User: What surface does this 93-residue minibinder cover on its target, an ankyrin repeat domain-containing protein from Bacteroidota?

Target: MMNKKPIKIKHLWEYDVKLLMALGEAIDGNKKIFAWLLNNGYPELAAFAAAVCADAEALKWLLKNGYPHLAVLSDAIDDEDAAIAWLKKHKMKFYLIFADACSVKGEAAMKWLEENNYKVFIILAMKIQEVLRMQAFNHYDYHKMKFK

Starting binder: MTRKEKIGLLLLAFVLAHGGDDMSDEELIESVMSDESAKEILEGMSKEEIREILEEYRDKLARLRERVKGMSEEQRADYEEAILDALDEEDDD

Modelled complex:
């Protein structure tokens, strides 16, 4: 009988709240906190922040360095069907809910996070919603819509 | 899950199965249409209808091809299996 090595995964909810708040700051574009995460033993959080912000090299880094769940979560936040299927297969219900909460259609998922006292993940989801909104605006013909 | 969504998942699974090989849109469509396990999902579909779904999924397909470059063979197979399991689960419900 062939043995299959279990995948070693450190889930987002296993990080200290202070580190998750730092992740939120990195998602907001705080380069000093991004650099701190990268240089102080949390390169996977820095890479996740970058991946959510559409950095394809950061996503590749997550896949290659033992954080496939964070790479897949970033893709699921972007509504990638393959990533959602992956999360379902691996029974990662929290990530499915969190990815839904990052969507503007995610009111039920946001309520679930609140009812289960995942306050920091509500904050993270709101920050990611803002990133996704800005990405959609920037991909629309930005040169036709000038503000000041 | 709608039939269009199932066909979209099939297209994604075939990108994974081919390991990110440079397949033309036509090669991908023909590969999917010739697969025995896909026949039931594709029954009655014309090549043109599948091409329209491929166009809708074009950005997702391109992103998955890029993702495959960062995957090990084991990761790619696991991802492919996840898609196939999702297709089977929808049929069982």
């Amino acid at each position: 009988m062939m043995n299959k090595k279990p995948i070693k995964i450190k889930h987002l909810w296993e990080y200290d709240v202070k580190l998750l708040m730092a992740l939120g700051e990195a998602i907001d574009g705080n380069k000093k906190i991004f650099a701190w995460l990268l240089n102080n033993g949390y390169p996977e959080l820095a890479a996740f922040a970058a991946a959510v912000c559409a950095d394809a090299e950061a996503l590749k880094w997550l896949l290659k360095n033992g954080y496939p769940h964070l790479a897949v979560l970033s893709d699921a936040i972007d509504d990638e069907d393959a990533a959602i299927a992956w999360l379902k297969k691996h029974k990662m219900k929290f990530y499915l809910i969190f990815a839904d909460a990052c969507s503007v259609k995610g009111e039920a998922a946001m309520k679930w996070l609140e009812e289960n006292n995942y306050k920091v993940f509500i904050i993270l989801a709101m920050k990611i919603q803002e990133v996704l909104r800005m990405q959609a605006f920037n991909h629309y013909d930005y040169h036709k819509m000038k503000f000041k | 899950m709608t039939r269009k969504e199932k066909i979209g998942l099939l297209l994604l699974a075939f990108v994974l199965a081919h390991g990110g090989d440079d397949m033309s849109d036509e090669e991908l469509i023909e590969s999917v249409m010739s697969d025995e396990s896909a026949k039931e999902i594709l029954e009655g579909m014309s090549k043109e209808e599948i091409r329209e779904i491929l166009e809708e999924y074009r950005d997702k397909l391109a992103r998955l091809r890029e993702r495959v470059k960062g995957m090990s063979e084991e990761q790619r197979a696991d991802y492919e299996e996840a898609i196939l399991d999702a297709l089977d689960e929808e049929d069982d419900d």

Advisor: It covers a mostly helical patch. The target offers acidic D75, E80 and D81, nonpolar L59, L63, P68, A82 and W86, and polar K89 and H90. The binder meets it mainly with helices 4 and 5. All structures and binding effects here are computed, not measured, and may be mistaken.

User: Binder A82, in helix 5, rests against target A85, W86 and K89. Would A82H make the complex more or less stable?

Advisor: Much less stable, by prediction, with no reliable binding pose. The histidine ring probably needs more room than this spot offers.

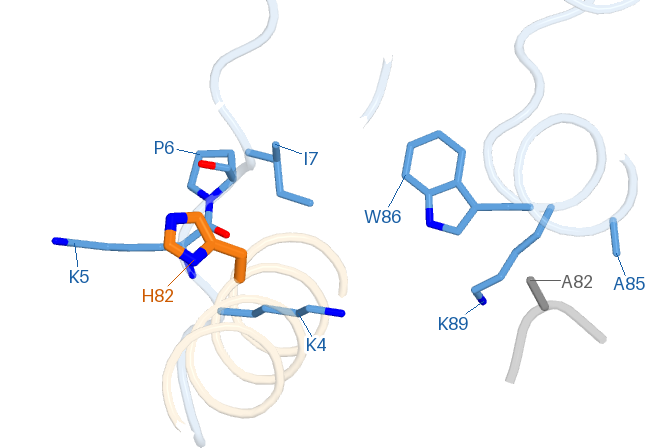
A82H is overlaid on the parent pose near target A85, W86 and K89, with the old side chain gray, the new one orange and target residues blue. Dashes in these pictures mark polar contacts in a single prediction; the description keeps to bonds found in a majority of the models.

User: Would A82L, at that same contact, disrupt binding?

Advisor: Yes, predicted binding is badly disrupted, and no clear pose emerges. Leucine keeps the site nonpolar, so size is the likely problem.

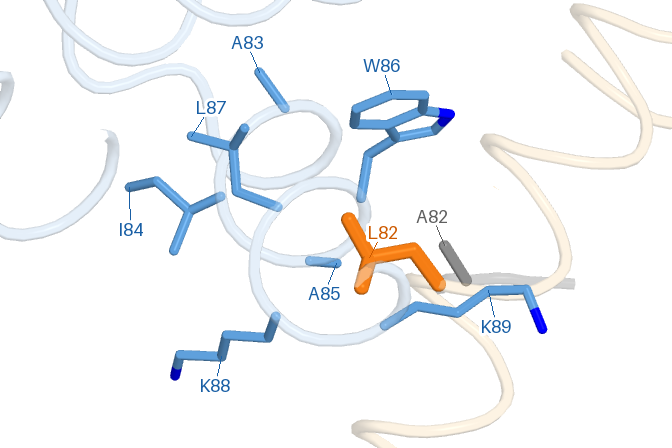
A82L is overlaid on the parent pose near target A85, W86 and K89.

User: In helix 5, binder D78 hydrogen-bonds to target W86 and H90, while binder D85 grazes target K89. Does the D78I/D85Q mutant bind more tightly or more loosely than the parent sequence?

Advisor: Far more loosely, as modelled, with no dependable placement. Isoleucine cannot supply those hydrogen bonds, though either mutation could be responsible.

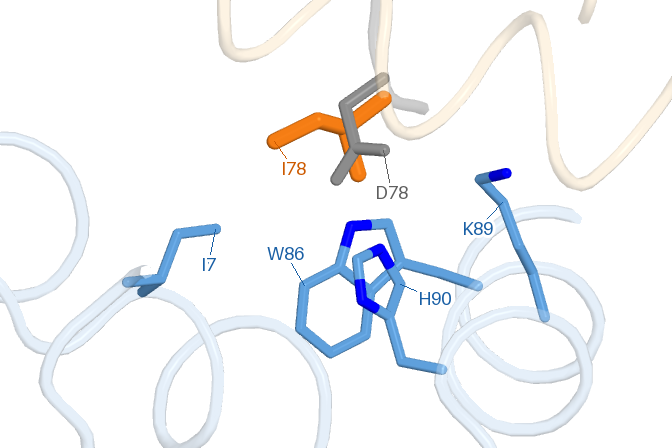
D78I is overlaid on the parent pose near target W86, K89 and H90.

User: True or false: replacing only that hydrogen-bonding aspartate, with D78F, changes binding very little.

Advisor: False; predicted binding deteriorates and the pose becomes uncertain. An aromatic ring apparently does not compensate for the polar bonds to target W86 and H90.

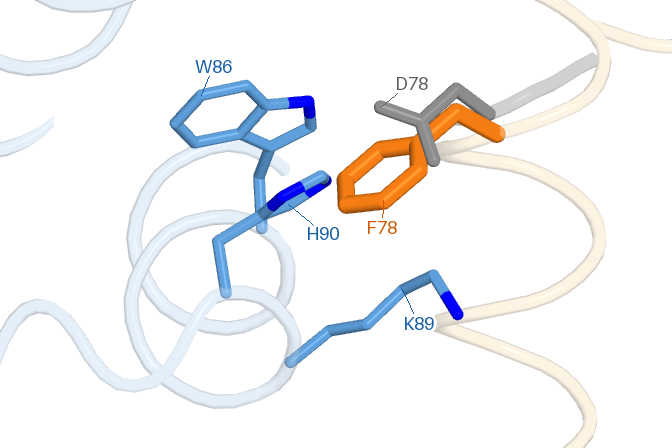
D78F is overlaid on the parent pose near target W86, K89 and H90.

User: Binder R3 and A17, in helix 1, make no lasting target contact. Is R3K/A17K likely to gain or lose affinity?

Advisor: It is predicted to gain affinity, and becomes the parent sequence. Neither lysine steadily touches the target, so the contacts explain neither the gain nor which mutation matters.

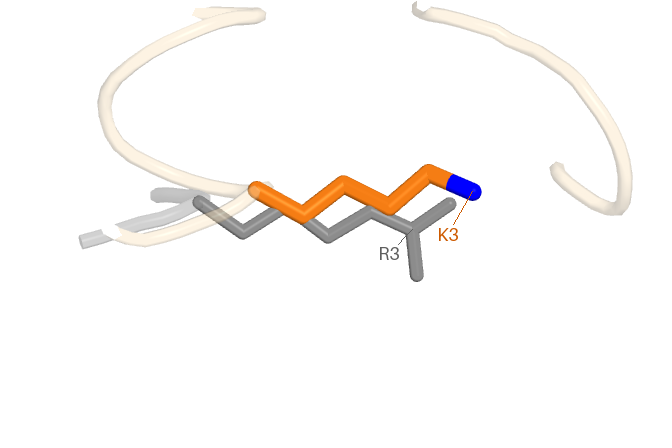
R3K is shown, with no target residue near enough to draw.

User: Binder K60, in helix 4, forms a salt bridge with target D81, and binder D85 brushes target K89. Up, down or flat: where does K60I/D85H take binding?

Advisor: Sharply down in the prediction, with no settled pose. Removing a positive charge beside the target's acidic residues is a plausible cause, but D85H may contribute.

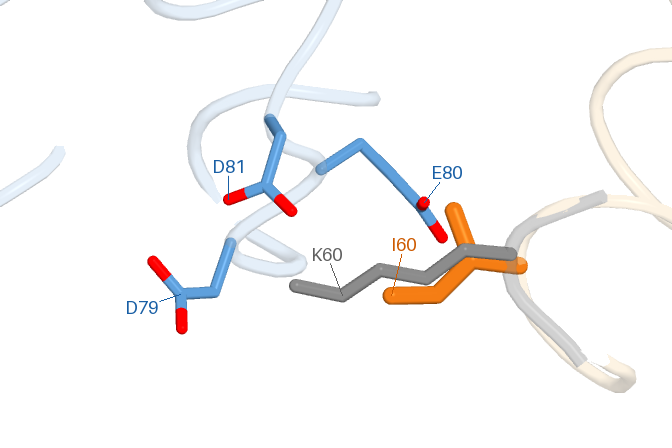
K60I is overlaid on the parent pose near target D79, E80 and D81.

User: Binder L12, in helix 1, just reaches target D81. With L12A, is the complex more or less stable?

Advisor: Less stable, as computed, and its arrangement is unclear. So faint a contact explains little; leucine may instead support the binder's own packing.

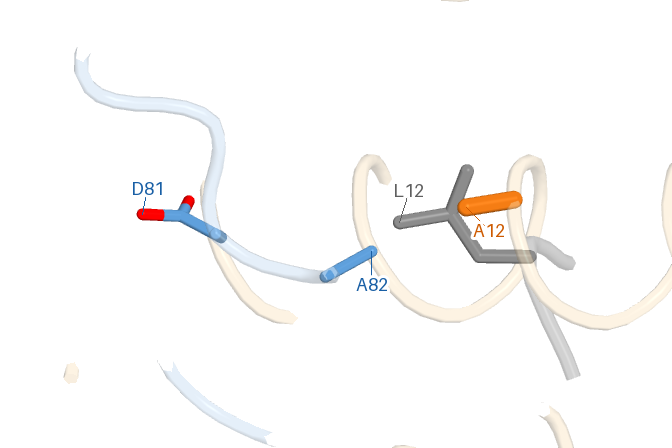
L12A is shown near target D81 and A82.

User: In helix 4, binder Y57 now skims target D81, while binder R67 lies against target L59 and pairs with target D75. Would Y57K/R67I disrupt binding?

Advisor: Yes, severely, according to the prediction, which gives no firm pose. Losing the arginine's salt bridge may be the reason, although the two mutations cannot be separated here.

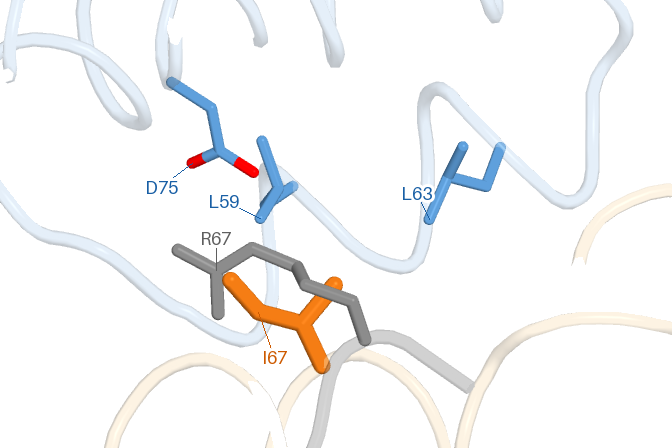
R67I is shown near target L59, L63 and D75.

User: Binder I83, in helix 5, sits against target A82. Does I83W bind more tightly or more loosely?

Advisor: Much more loosely, by prediction, with no convincing pose. Tryptophan is probably too bulky where the helices approach closely.

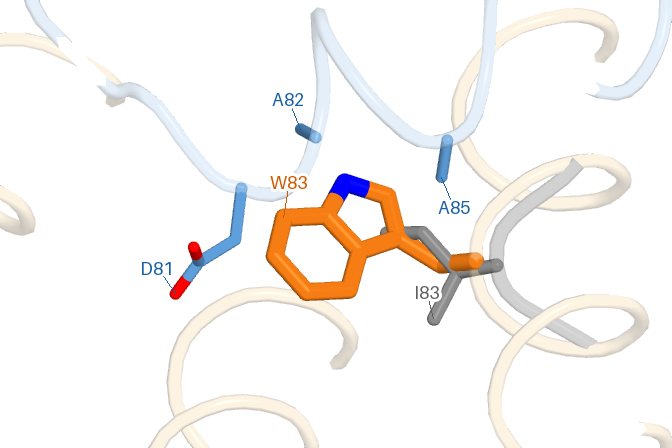
I83W is shown near target D81, A82 and A85.

User: Binder Q75, in helix 5, hydrogen-bonds to the backbone of target L63. True or false: Q75N changes binding very little.

Advisor: False; modelled binding deteriorates greatly and the pose is unresolved. Asparagine keeps the amide but is one carbon shorter, so it may miss that backbone while offering nothing in exchange.

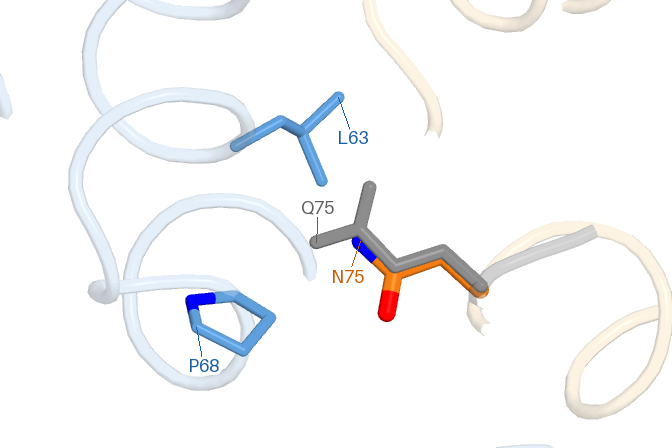
Q75N is shown near target L63 and P68.

User: Binder E81, in helix 5, lies along target K89 in a salt bridge. Should E81M gain or lose affinity?

Advisor: It is expected to lose a great deal, with no reliable placement. Methionine is long but uncharged, which suggests that the charge pairing matters.

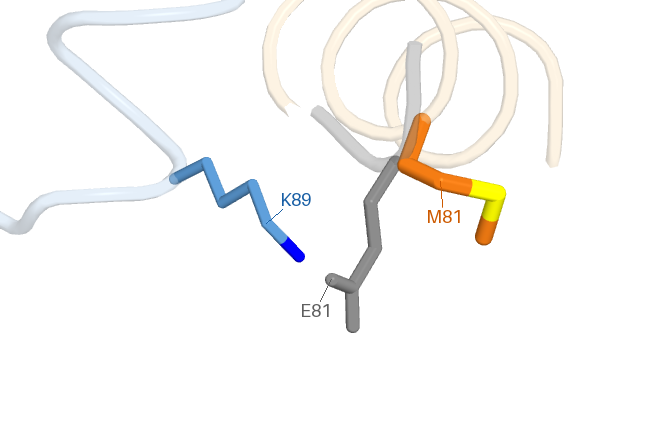
E81M is shown near target K89.

User: Binder R63, in helix 4, pairs with target E80, as binder E81 does with target K89. Is binding up, down or flat with R63A/E81V?

Advisor: Far down, as predicted, without a defined pose. Neither replacement can form a salt bridge. Since changing binder E81 alone is already costly in E81M, the share due to R63A is unknown.

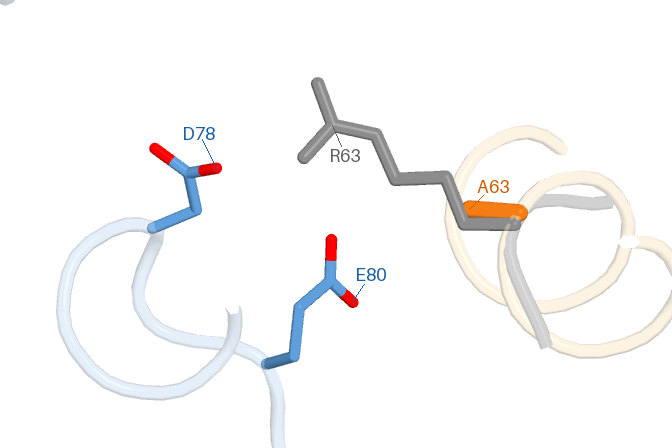
R63A is overlaid on the parent pose near target D78 and E80.

User: Binder L64, in helix 4, lightly touches target A82. Would L64V leave the complex more or less stable?

Advisor: Far less stable in the prediction, with an uncertain pose. That light contact hardly explains it. Valine is shorter and less suited to helices, so it may unsettle the binder itself.

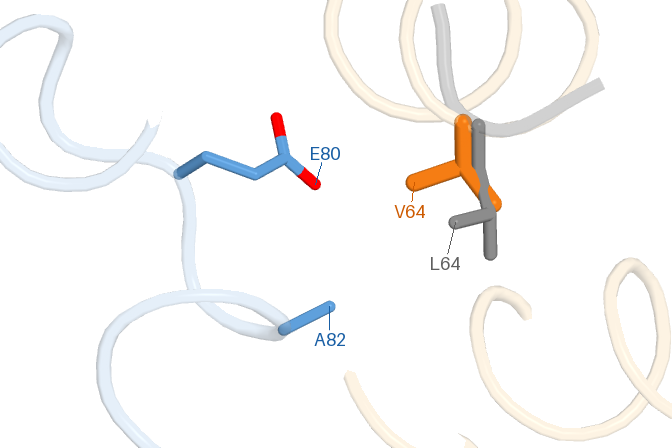
L64V is shown near target E80 and A82.

User: Binder Y57 grazes target D81, and binder A82 nestles against target A85, W86 and K89. Does Y57K/A82Q disrupt binding?

Advisor: Yes, computed binding suffers heavily, and no clear pose remains. Crowding by glutamine would fit the histidine and leucine results, but Y57K could also hurt.

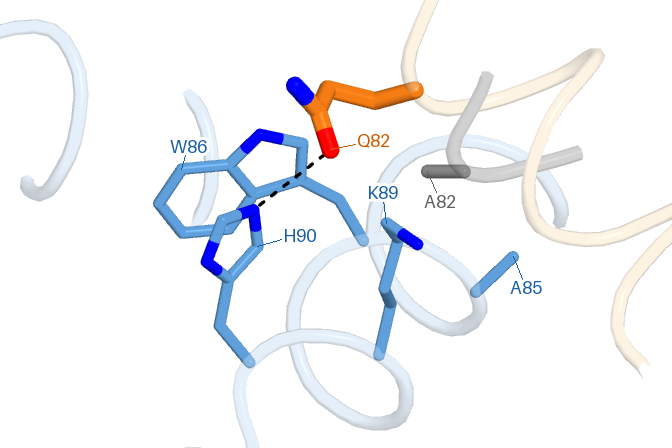
A82Q is shown near target A85, W86, K89 and H90.

User: True or false: Q75F, replacing the binder glutamine bonded to target L63's backbone, changes binding very little.

Advisor: False; predicted binding improves greatly, and this mutant becomes the parent sequence. The phenylalanine packs against target L63, P68 and W86. Covering that nonpolar patch probably outweighs the lost hydrogen bond, a trade that short, polar asparagine cannot make.

Other contacts adjust. Binder R67 gains packing against target L63, and binder K60 shifts its packing from target D81 to E80. Binder R63 and Y79 stop packing against target E80 and V72, respectively. Binder E66 comes near the like-charged target E57.

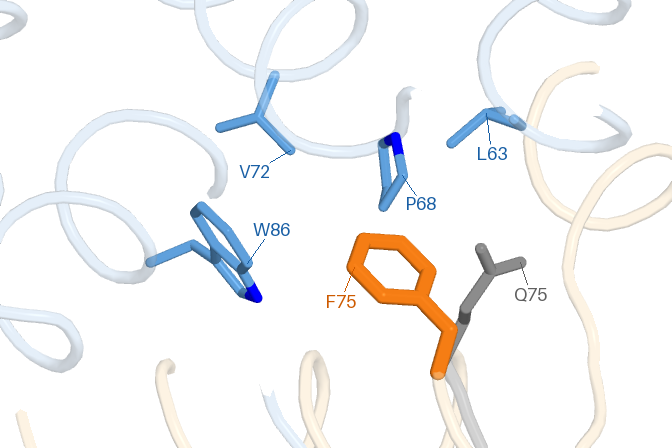
Q75F is shown near target L63, P68, V72 and W86.

User: Binder K6 in helix 1 and E52 in helix 4 have no persistent target contact. Is K6L/E52A likely to gain or lose affinity?

Advisor: A large loss is predicted. Neither new residue steadily contacts the target, yet the pose shifts and binder R67 loses its packing against target L63. The effect seems indirect, and the contacts do not reveal its cause.

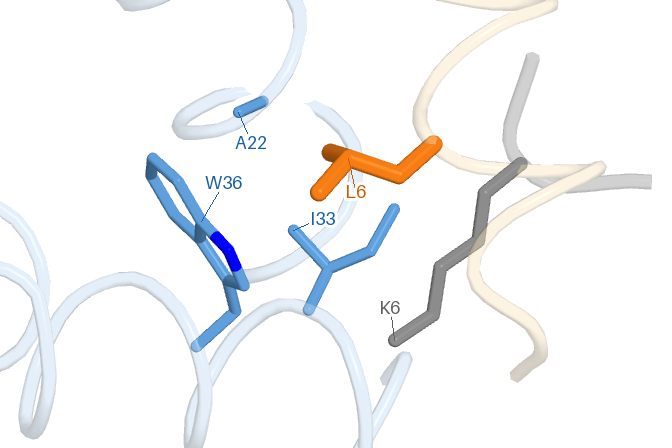
K6L is shown with the parent binder overlaid on the mutant's pose, alongside target A22, I33 and W36.

User: Binder L9, in helix 1, leans on target D81, while binder E74, in helix 5, has no regular target partner. Up, down or flat for L9S/E74R?

Advisor: Steeply down, as modelled, with no trustworthy pose. Small, polar serine may remove useful packing, though the charge reversal in E74R could matter too.

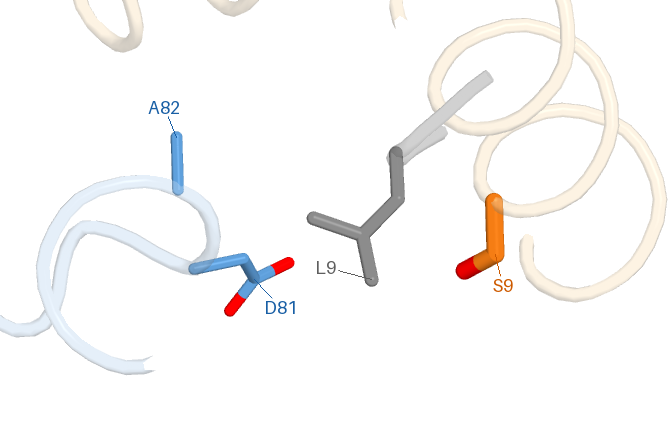
L9S is overlaid on the parent pose near target D81 and A82.

User: Which design comes out best, and what does this target want from a binder?

Advisor: The best carries R3K, A17K and Q75F. It is predicted to bind far better than the start, with a confidently modelled interface.

Final binder: MTKKEKIGLLLLAFVLKHGGDDMSDEELIESVMSDESAKEILEGMSKEEIREILEEYRDKLARLRERVKGMSEEFRADYEEAILDALDEEDDD

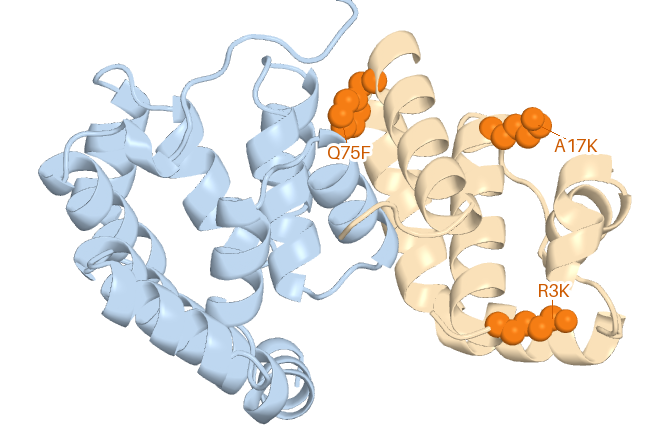
The final complex shows the target in pale blue and the binder in pale orange, with side chains that differ from the start as orange spheres.

On binder helix 5, the predictions favor phenylalanine at 75 against target L63, P68 and W86, aspartate at 78 for hydrogen bonds to target W86 and H90, and glutamate at 81 opposite target K89. They prefer small alanine at binder position 82 and isoleucine over tryptophan at 83. Binder Y79 also packs against target A82, A83 and W86, though no mutant tests it.

On binder helix 4, they appear to favor positive K60, R63 and R67 facing target D81, E80 and D75, respectively, although that evidence comes only from double mutants.

They disfavor extra bulk at binder 82 and 83, nonpolar replacements at 78 and 81, and shorter side chains at 12, 64 and 75. Even mutations away from the interface can move predicted binding in either direction.